The target is a carboxypeptidase regulatory-like domain-containing protein from Planctomycetia. Its binding site spans several strands, their neighboring loops and a short, methionine-rich helix.

Target sequence: MKQMSRLALTVCMLVLSGCASSTDLVQVSGSVTVNEKPAAGATVLFHPEDPAAVTASGSVAEDGTFTLVSAMQNGIAPGKYKVTVTWPDASKQPTKEQIMMGTAEPGPDLLKGKYASRDRTSLTAEITPSTTTLNPFEL

Starting minibinder, 79 residues: SLRRRMRDIFRYAKFQYGFSPSLDAGIKAMAEYFVRNFVLDDFGGLPPPLAELKRRYPTPEAQFRFAVREFREIAAEEQ

Here is the predicted structure of the unmutated complex.
Amino acid sequence: MKQMSRLALTVCMLVLSGCASSTDLVQVSGSVTVNEKPAAGATVLFHPEDPAAVTASGSVAEDGTFTLVSAMQNGIAPGKYKVTVTWPDASKQPTKEQIMMGTAEPGPDLLKGKYASRDRTSLTAEITPSTTTLNPFEL
Amino acid sequence: SLRRRMRDIFRYAKFQYGFSPSLDAGIKAMAEYFVRNFVLDDFGGLPPPLAELKRRYPTPEAQFRFAVREFREIAAEEQ
């Protein structure tokens, strides 16, 4: 009489963490000066060299510092970035209403476009899991 | 309409800040710019299309996901 061997070890291999961690954002700050003055009101964009990553942004505060935000979350993914900086002349900016009405024209950039194009900027950054504060951008 | 206002914002922001909306990374940054500057910062009162958006999508995360979807379509139309 043959005994049936039950080798149905159900290895339910739960695909645990096939998800790339979307929460591995690093909390990073930096600063921007132009001719040794804080670039208050400038916008920085961190354009990822990895096409799957998200462009991070920062607004430069009155003291010249910024923090980085990615897709509505504080922080930035590790990786290599091309950095653009635009510094609008606050006295010549359109209102948000003019922008929404389609009557706004871009205001002048106090940096005259030198760092405004992803393809032309000389500015770069590398973010690692241990990065906290970037070297100052002295423009 | 909401879509028209978003297209006008898209055109302005693309040139003013140099977003790269041909890349999904740039579309998400554009969507964040829109939510932060035109939905969450109501600058003295939202116009009716933006007020309706905020009622339909009451969380910033939902507003952002909606904006990503719309800006993908706008970017494709603007190519």

All structures and outcomes here are computed predictions, not laboratory measurements. Each candidate is compared with the parent sequence, the best design so far. Residues belong to the binder unless marked as the target's.

## Candidate 1: Tyr12Gln, Tyr17Gln, Leu40Asn

With Tyr12Gln and Tyr17Gln in helix 1 and Leu40Asn in helix 2, predicted affinity decreases sharply. Originally, Tyr12 nestles among target Pro94, Ile99 and Pro106, Tyr17 meets target Thr43, and Leu40 only grazes target Met72. The candidate cannot be placed reliably on the target. Lost aromatic packing is a plausible cause, and the starting design stays.

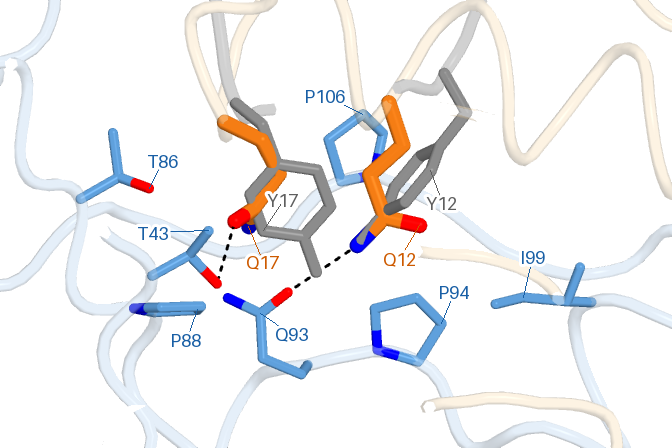
Tyr12Gln and Tyr17Gln with target Thr43, Pro94, Ile99 and Pro106; old side chains are gray, new ones orange and target residues blue. Only one of the repeated predictions is pictured each time, with dashes for its possible hydrogen bonds; the text counts only contacts that most of the models share.

## Candidate 2: Gly26Asp

Gly26Asp, in helix 2, increases predicted affinity and is carried forward. Glycine hardly reaches target Thr55, whereas aspartate hydrogen-bonds to it and forms a salt bridge with target Arg118. Neighboring Ala25 gains a backbone hydrogen bond to target Thr55. These additions apparently outweigh hydrogen bonds lost by Tyr12 and Gln16.

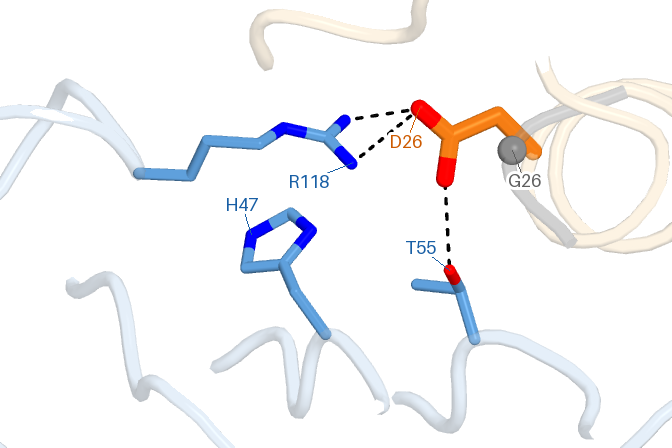
Gly26Asp with target His47, Thr55 and Arg118.

## Candidate 3: Tyr17Met, Phe43Leu, Phe64Val

Combining Tyr17Met, Phe43Leu and Phe64Val is expected to give a much weaker binder. Three rings disappear: Tyr17 against target Thr43 and Leu45, loop residue Phe43 against target Lys96 and Met100, and helix 4's Phe64 against target Ala71 and Met72. No dependable bound structure emerges, and the individual effects cannot be separated.

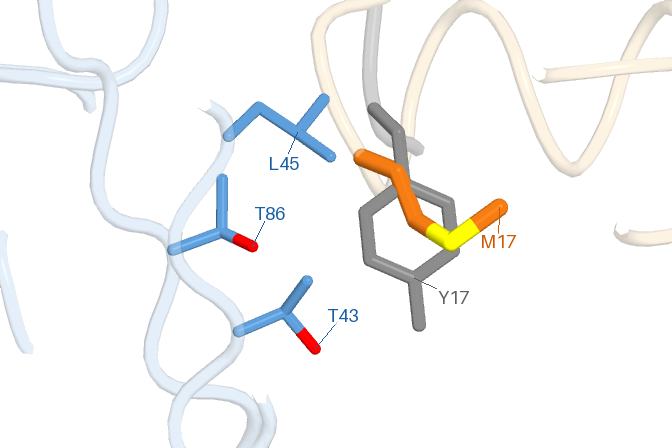
Tyr17Met with target Thr43, Leu45 and Thr86.

## Candidate 4: Ala25Ile

Predicted affinity decreases steeply with Ala25Ile in helix 2. Like alanine, isoleucine touches target Pro48 and Val54, but the backbone hydrogen bond to target Thr55 is lost. The branched side chain may hold the backbones apart, a cost that new hydrogen bonds from helix 1 do not seem to repay.

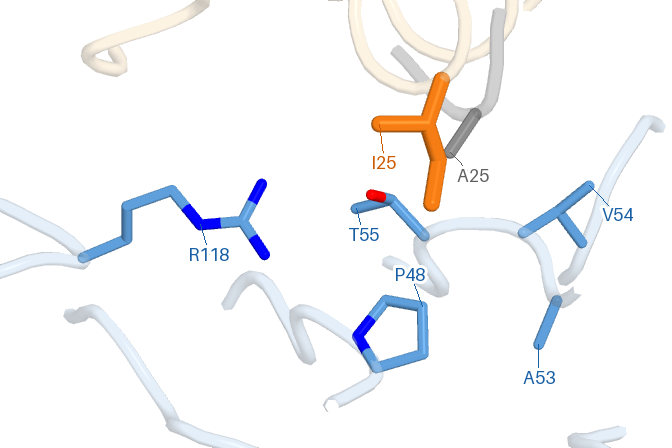
Ala25Ile with target Pro48, Val54 and Thr55.

## Candidate 5: Asp8Asn, Phe15Val

The helix 1 pair Asp8Asn and Phe15Val is expected to make a stronger binder, and both join the parent sequence. Asp8 rests against target Gly102; asparagine adds packing and a backbone hydrogen bond at target Met100. Its amide can donate a hydrogen bond, unlike a carboxylate, which may help. Val15 retains phenylalanine's contact with target Pro106 and could also contribute.

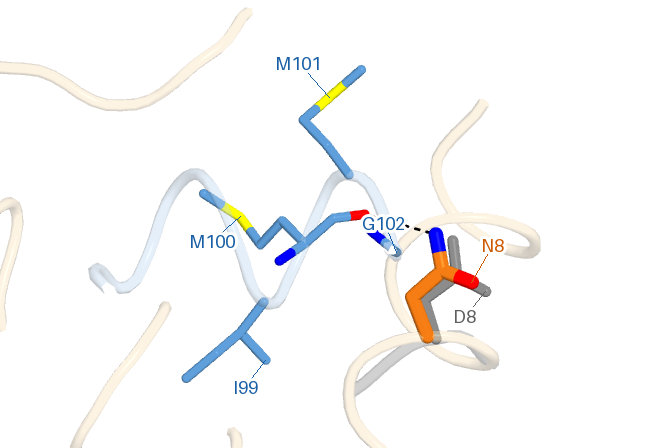
Asp8Asn with target Met100 and Gly102.

## Candidate 6: Glu32Asp, Phe64Asp

Together, Glu32Asp and Phe64Asp greatly decrease predicted affinity. In helix 2, Asp32 preserves glutamate's hydrogen bonds to the backbone of target Ala71 and Met72. Phe64 covers both residues, but Asp64 reaches only the methionine. Placing a charge against this nonpolar patch is probably costly, though neither mutation is tested alone.

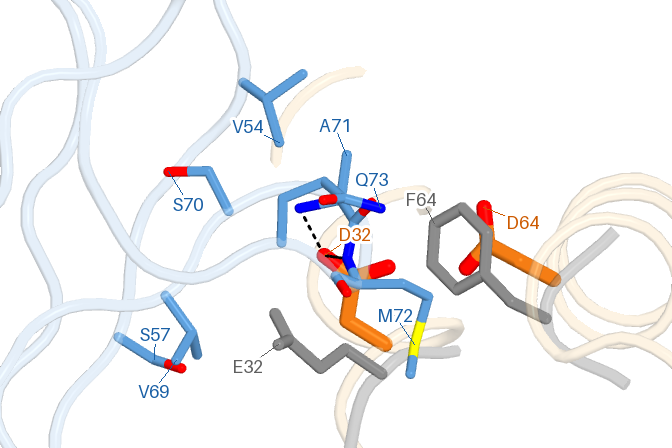
Glu32Asp and Phe64Asp with target Ala71 and Met72.

## Candidate 7: Ile9Tyr

A much weaker binder is expected from Ile9Tyr in helix 1. Isoleucine contacts target Met100, while tyrosine meets target Ile99 instead. Farther away, Asp26 loses its salt bridge and Glu32 its hydrogen bond to target Ala71, suggesting that the large ring shifts how the binder sits.

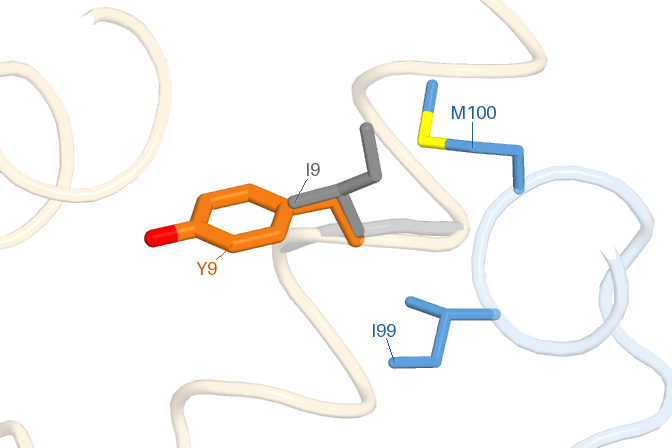
Ile9Tyr with target Ile99 and Met100.

## Candidate 8: Arg36Val, Phe64Leu

Arg36Val in helix 2, paired with Phe64Leu, leaves predicted affinity about the same, so neither is kept. Valine takes over arginine's contact with target Met72, and leucine still covers target Ala71 and Met72. Position 64 may need nonpolar bulk more than an aromatic ring.

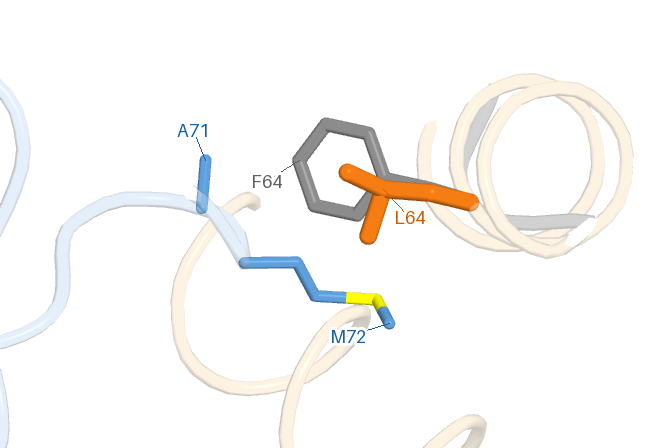
Phe64Leu with target Ala71 and Met72.

## Candidate 9: Val15Arg

Predicted affinity holds steady with Val15Arg, and valine stays. Arginine keeps the contact with target Pro106 and adds a salt bridge to target Glu105. Pairing charges means partly stripping them of water, which may cancel the benefit here.

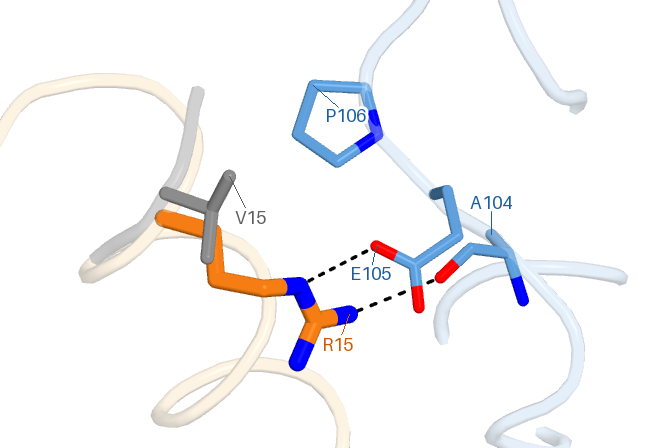
Val15Arg with target Glu105 and Pro106.

## Candidate 10: Asn8Leu, Gln16Tyr, Phe43Trp

Asn8Leu and Gln16Tyr in helix 1, with Phe43Trp, bring a large decrease in predicted affinity. Each touches something new: Leu8 reaches target Met101, Tyr16 target Pro88, and Trp43 target Glu97. However, leucine cannot reproduce asparagine's hydrogen bond to target Met100. That loss, or poorly accommodated bulk, may outweigh the extra packing.

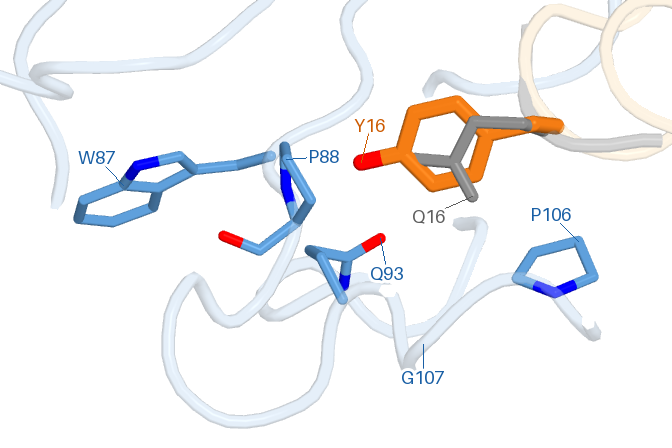
Gln16Tyr with target Pro88 and Pro106.

## Candidate 11: Asp26Tyr

The Asp26Tyr candidate is expected to be a far weaker binder. Aspartate's bonds to target Thr55 and Arg118 vanish, and tyrosine finds no lasting partner. Ala25, Lys28 and Ala29 also lose packing along target Val54 and Thr55, so a compact acidic residue probably helps seat helix 2.

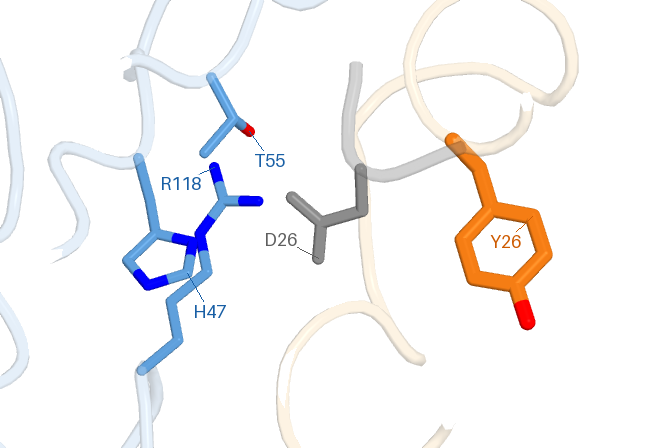
Asp26Tyr with target His47, Thr55 and Arg118.

## Candidate 12: Gln16Ala, Leu23Gln, Phe43Ile

Gln16Ala with the loop mutations Leu23Gln and Phe43Ile leaves predicted affinity essentially unchanged, and none is adopted. Position 16 still touches target Pro106, position 23 still only brushes target Arg118, and Ile43 gives up phenylalanine's packing against target Lys96 and Met100. Asp26 trades its salt bridge for a hydrogen bond to target His47, suggesting some freedom in its choice of partner.

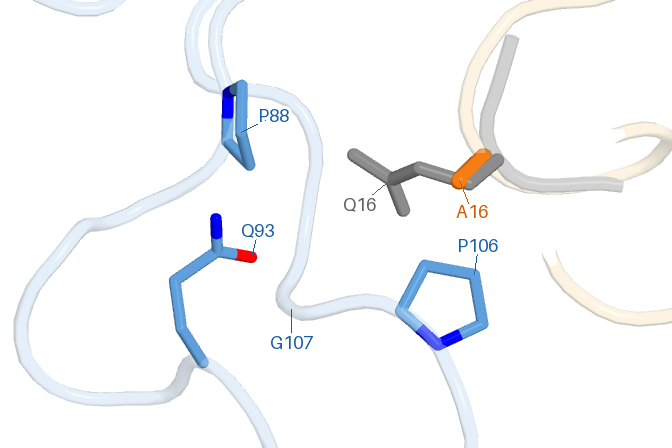
Gln16Ala with target Pro106 and Gly107.

## Candidate 13: Arg5Ile, Ser20Asp, Phe43Ser

With Arg5Ile in helix 1 and Ser20Asp and Phe43Ser in loops, predicted affinity increases, and all three enter the parent sequence. Ile5 replaces arginine against target Met100, plausibly a better nonpolar match. Asp20, like serine, scarcely touches target Arg118, though their charges may attract. Ser43 loses the ring's packing, while Asp41 gains a backbone hydrogen bond to target Lys96. No single mutation can be credited.

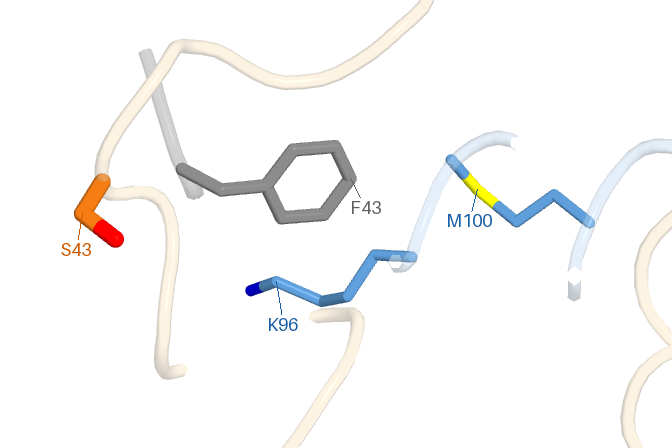
Phe43Ser with target Lys96 and Met100.

## Candidate 14: Ile9Phe

Ile9Phe sharply decreases predicted affinity. In the current parent sequence, isoleucine touches target Ile99 and Met100; phenylalanine keeps only the former, and Glu32 again loses its hydrogen bond to target Ala71. The resemblance to Ile9Tyr points to ring bulk, rather than tyrosine's hydroxyl, as the likely problem.

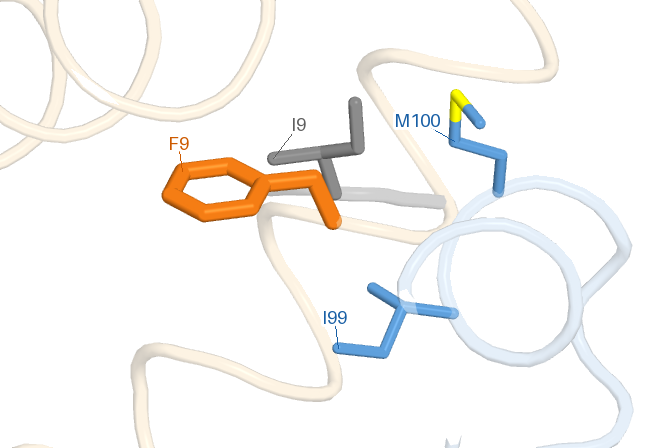
Ile9Phe with target Ile99 and Met100.

## Candidate 15: Val15Arg, Ala25Ser, Phe64Leu

Val15Arg, Ala25Ser and Phe64Leu yield a binder of similar expected strength and are not retained. Arg15 again pairs with target Glu105, and Leu64 preserves phenylalanine's contacts. Unlike isoleucine, Ser25 keeps the backbone hydrogen bond to target Thr55, consistent with a need for a small side chain.

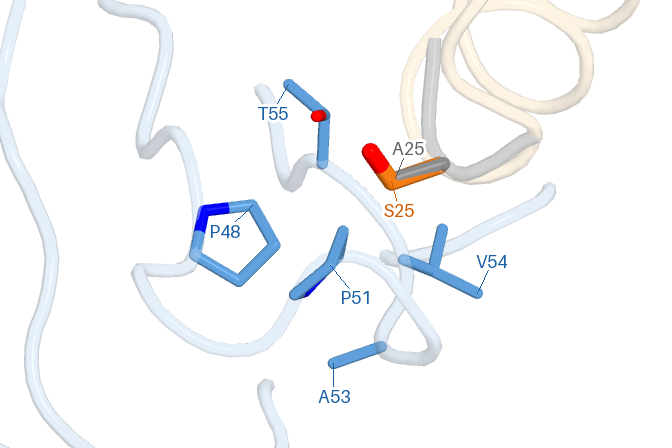
Ala25Ser with target Pro48, Val54 and Thr55.

## Candidate 16: Val15Arg, Glu32Thr, Arg36Glu

After Val15Arg, Glu32Thr and Arg36Glu, predicted affinity is about level, so the parent sequence stands. Thr32 loses glutamate's contacts with target Val69 and Ala71 but still hydrogen-bonds to target Met72, which position 36 continues to touch. Arg15 adds bonds to target Ala104 and Glu105, possibly offsetting the losses.

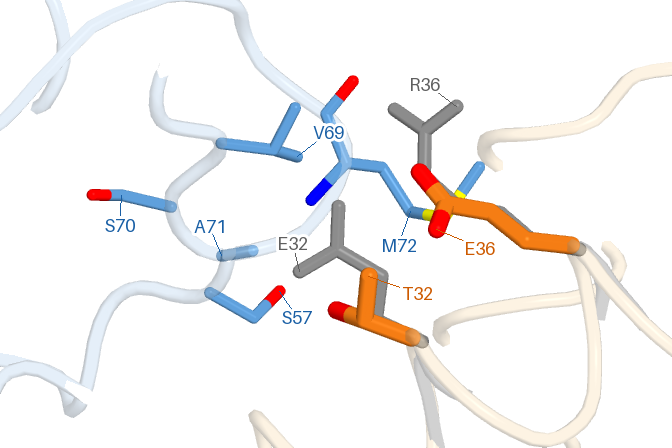
Glu32Thr and Arg36Glu with target Val69, Ala71 and Met72.

## What the predictions favor

Candidate 13 is the best design overall and is expected to be a much stronger binder than the start. It carries Arg5Ile, Asp8Asn, Phe15Val, Ser20Asp, Gly26Asp and Phe43Ser.

Final sequence: SLRRIMRNIFRYAKVQYGFDPSLDADIKAMAEYFVRNFVLDDSGGLPPPLAELKRRYPTPEAQFRFAVREFREIAAEEQ

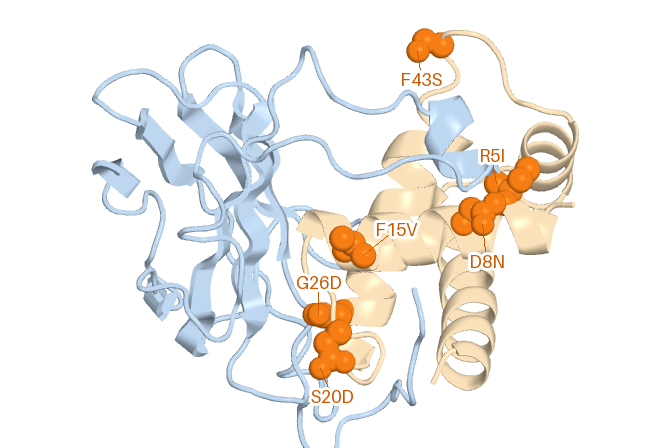
The final complex, with the target pale blue, the binder pale orange and side chains that differ from the start as orange spheres.

Around target Ile99 and Met100, the predictions favor nonpolar packing from Ile5, Ile9, Tyr12 and Phe38, bordered by a hydrogen-bond donor at position 8 and Asp41's salt bridge to target Lys96. Tyr17 and Phe19 cover the target's strands. Of these positions, only 9 is varied alone.

Beside target Thr55, they favor a small residue at position 25 and aspartate at 26, the clearest individual gain. At target Ala71 and Met72, they favor a hydrogen-bonding side chain at position 32 and phenylalanine or leucine at 64. Positions 15, 16, 36 and 43 appear more permissive.

The predictions argue against aromatic rings at positions 9 and 26 and branched bulk at 25. More tentatively, because the evidence comes from combined mutations, they discourage a negative charge at 64, leucine at 8 and removal of the tyrosines at 12 and 17.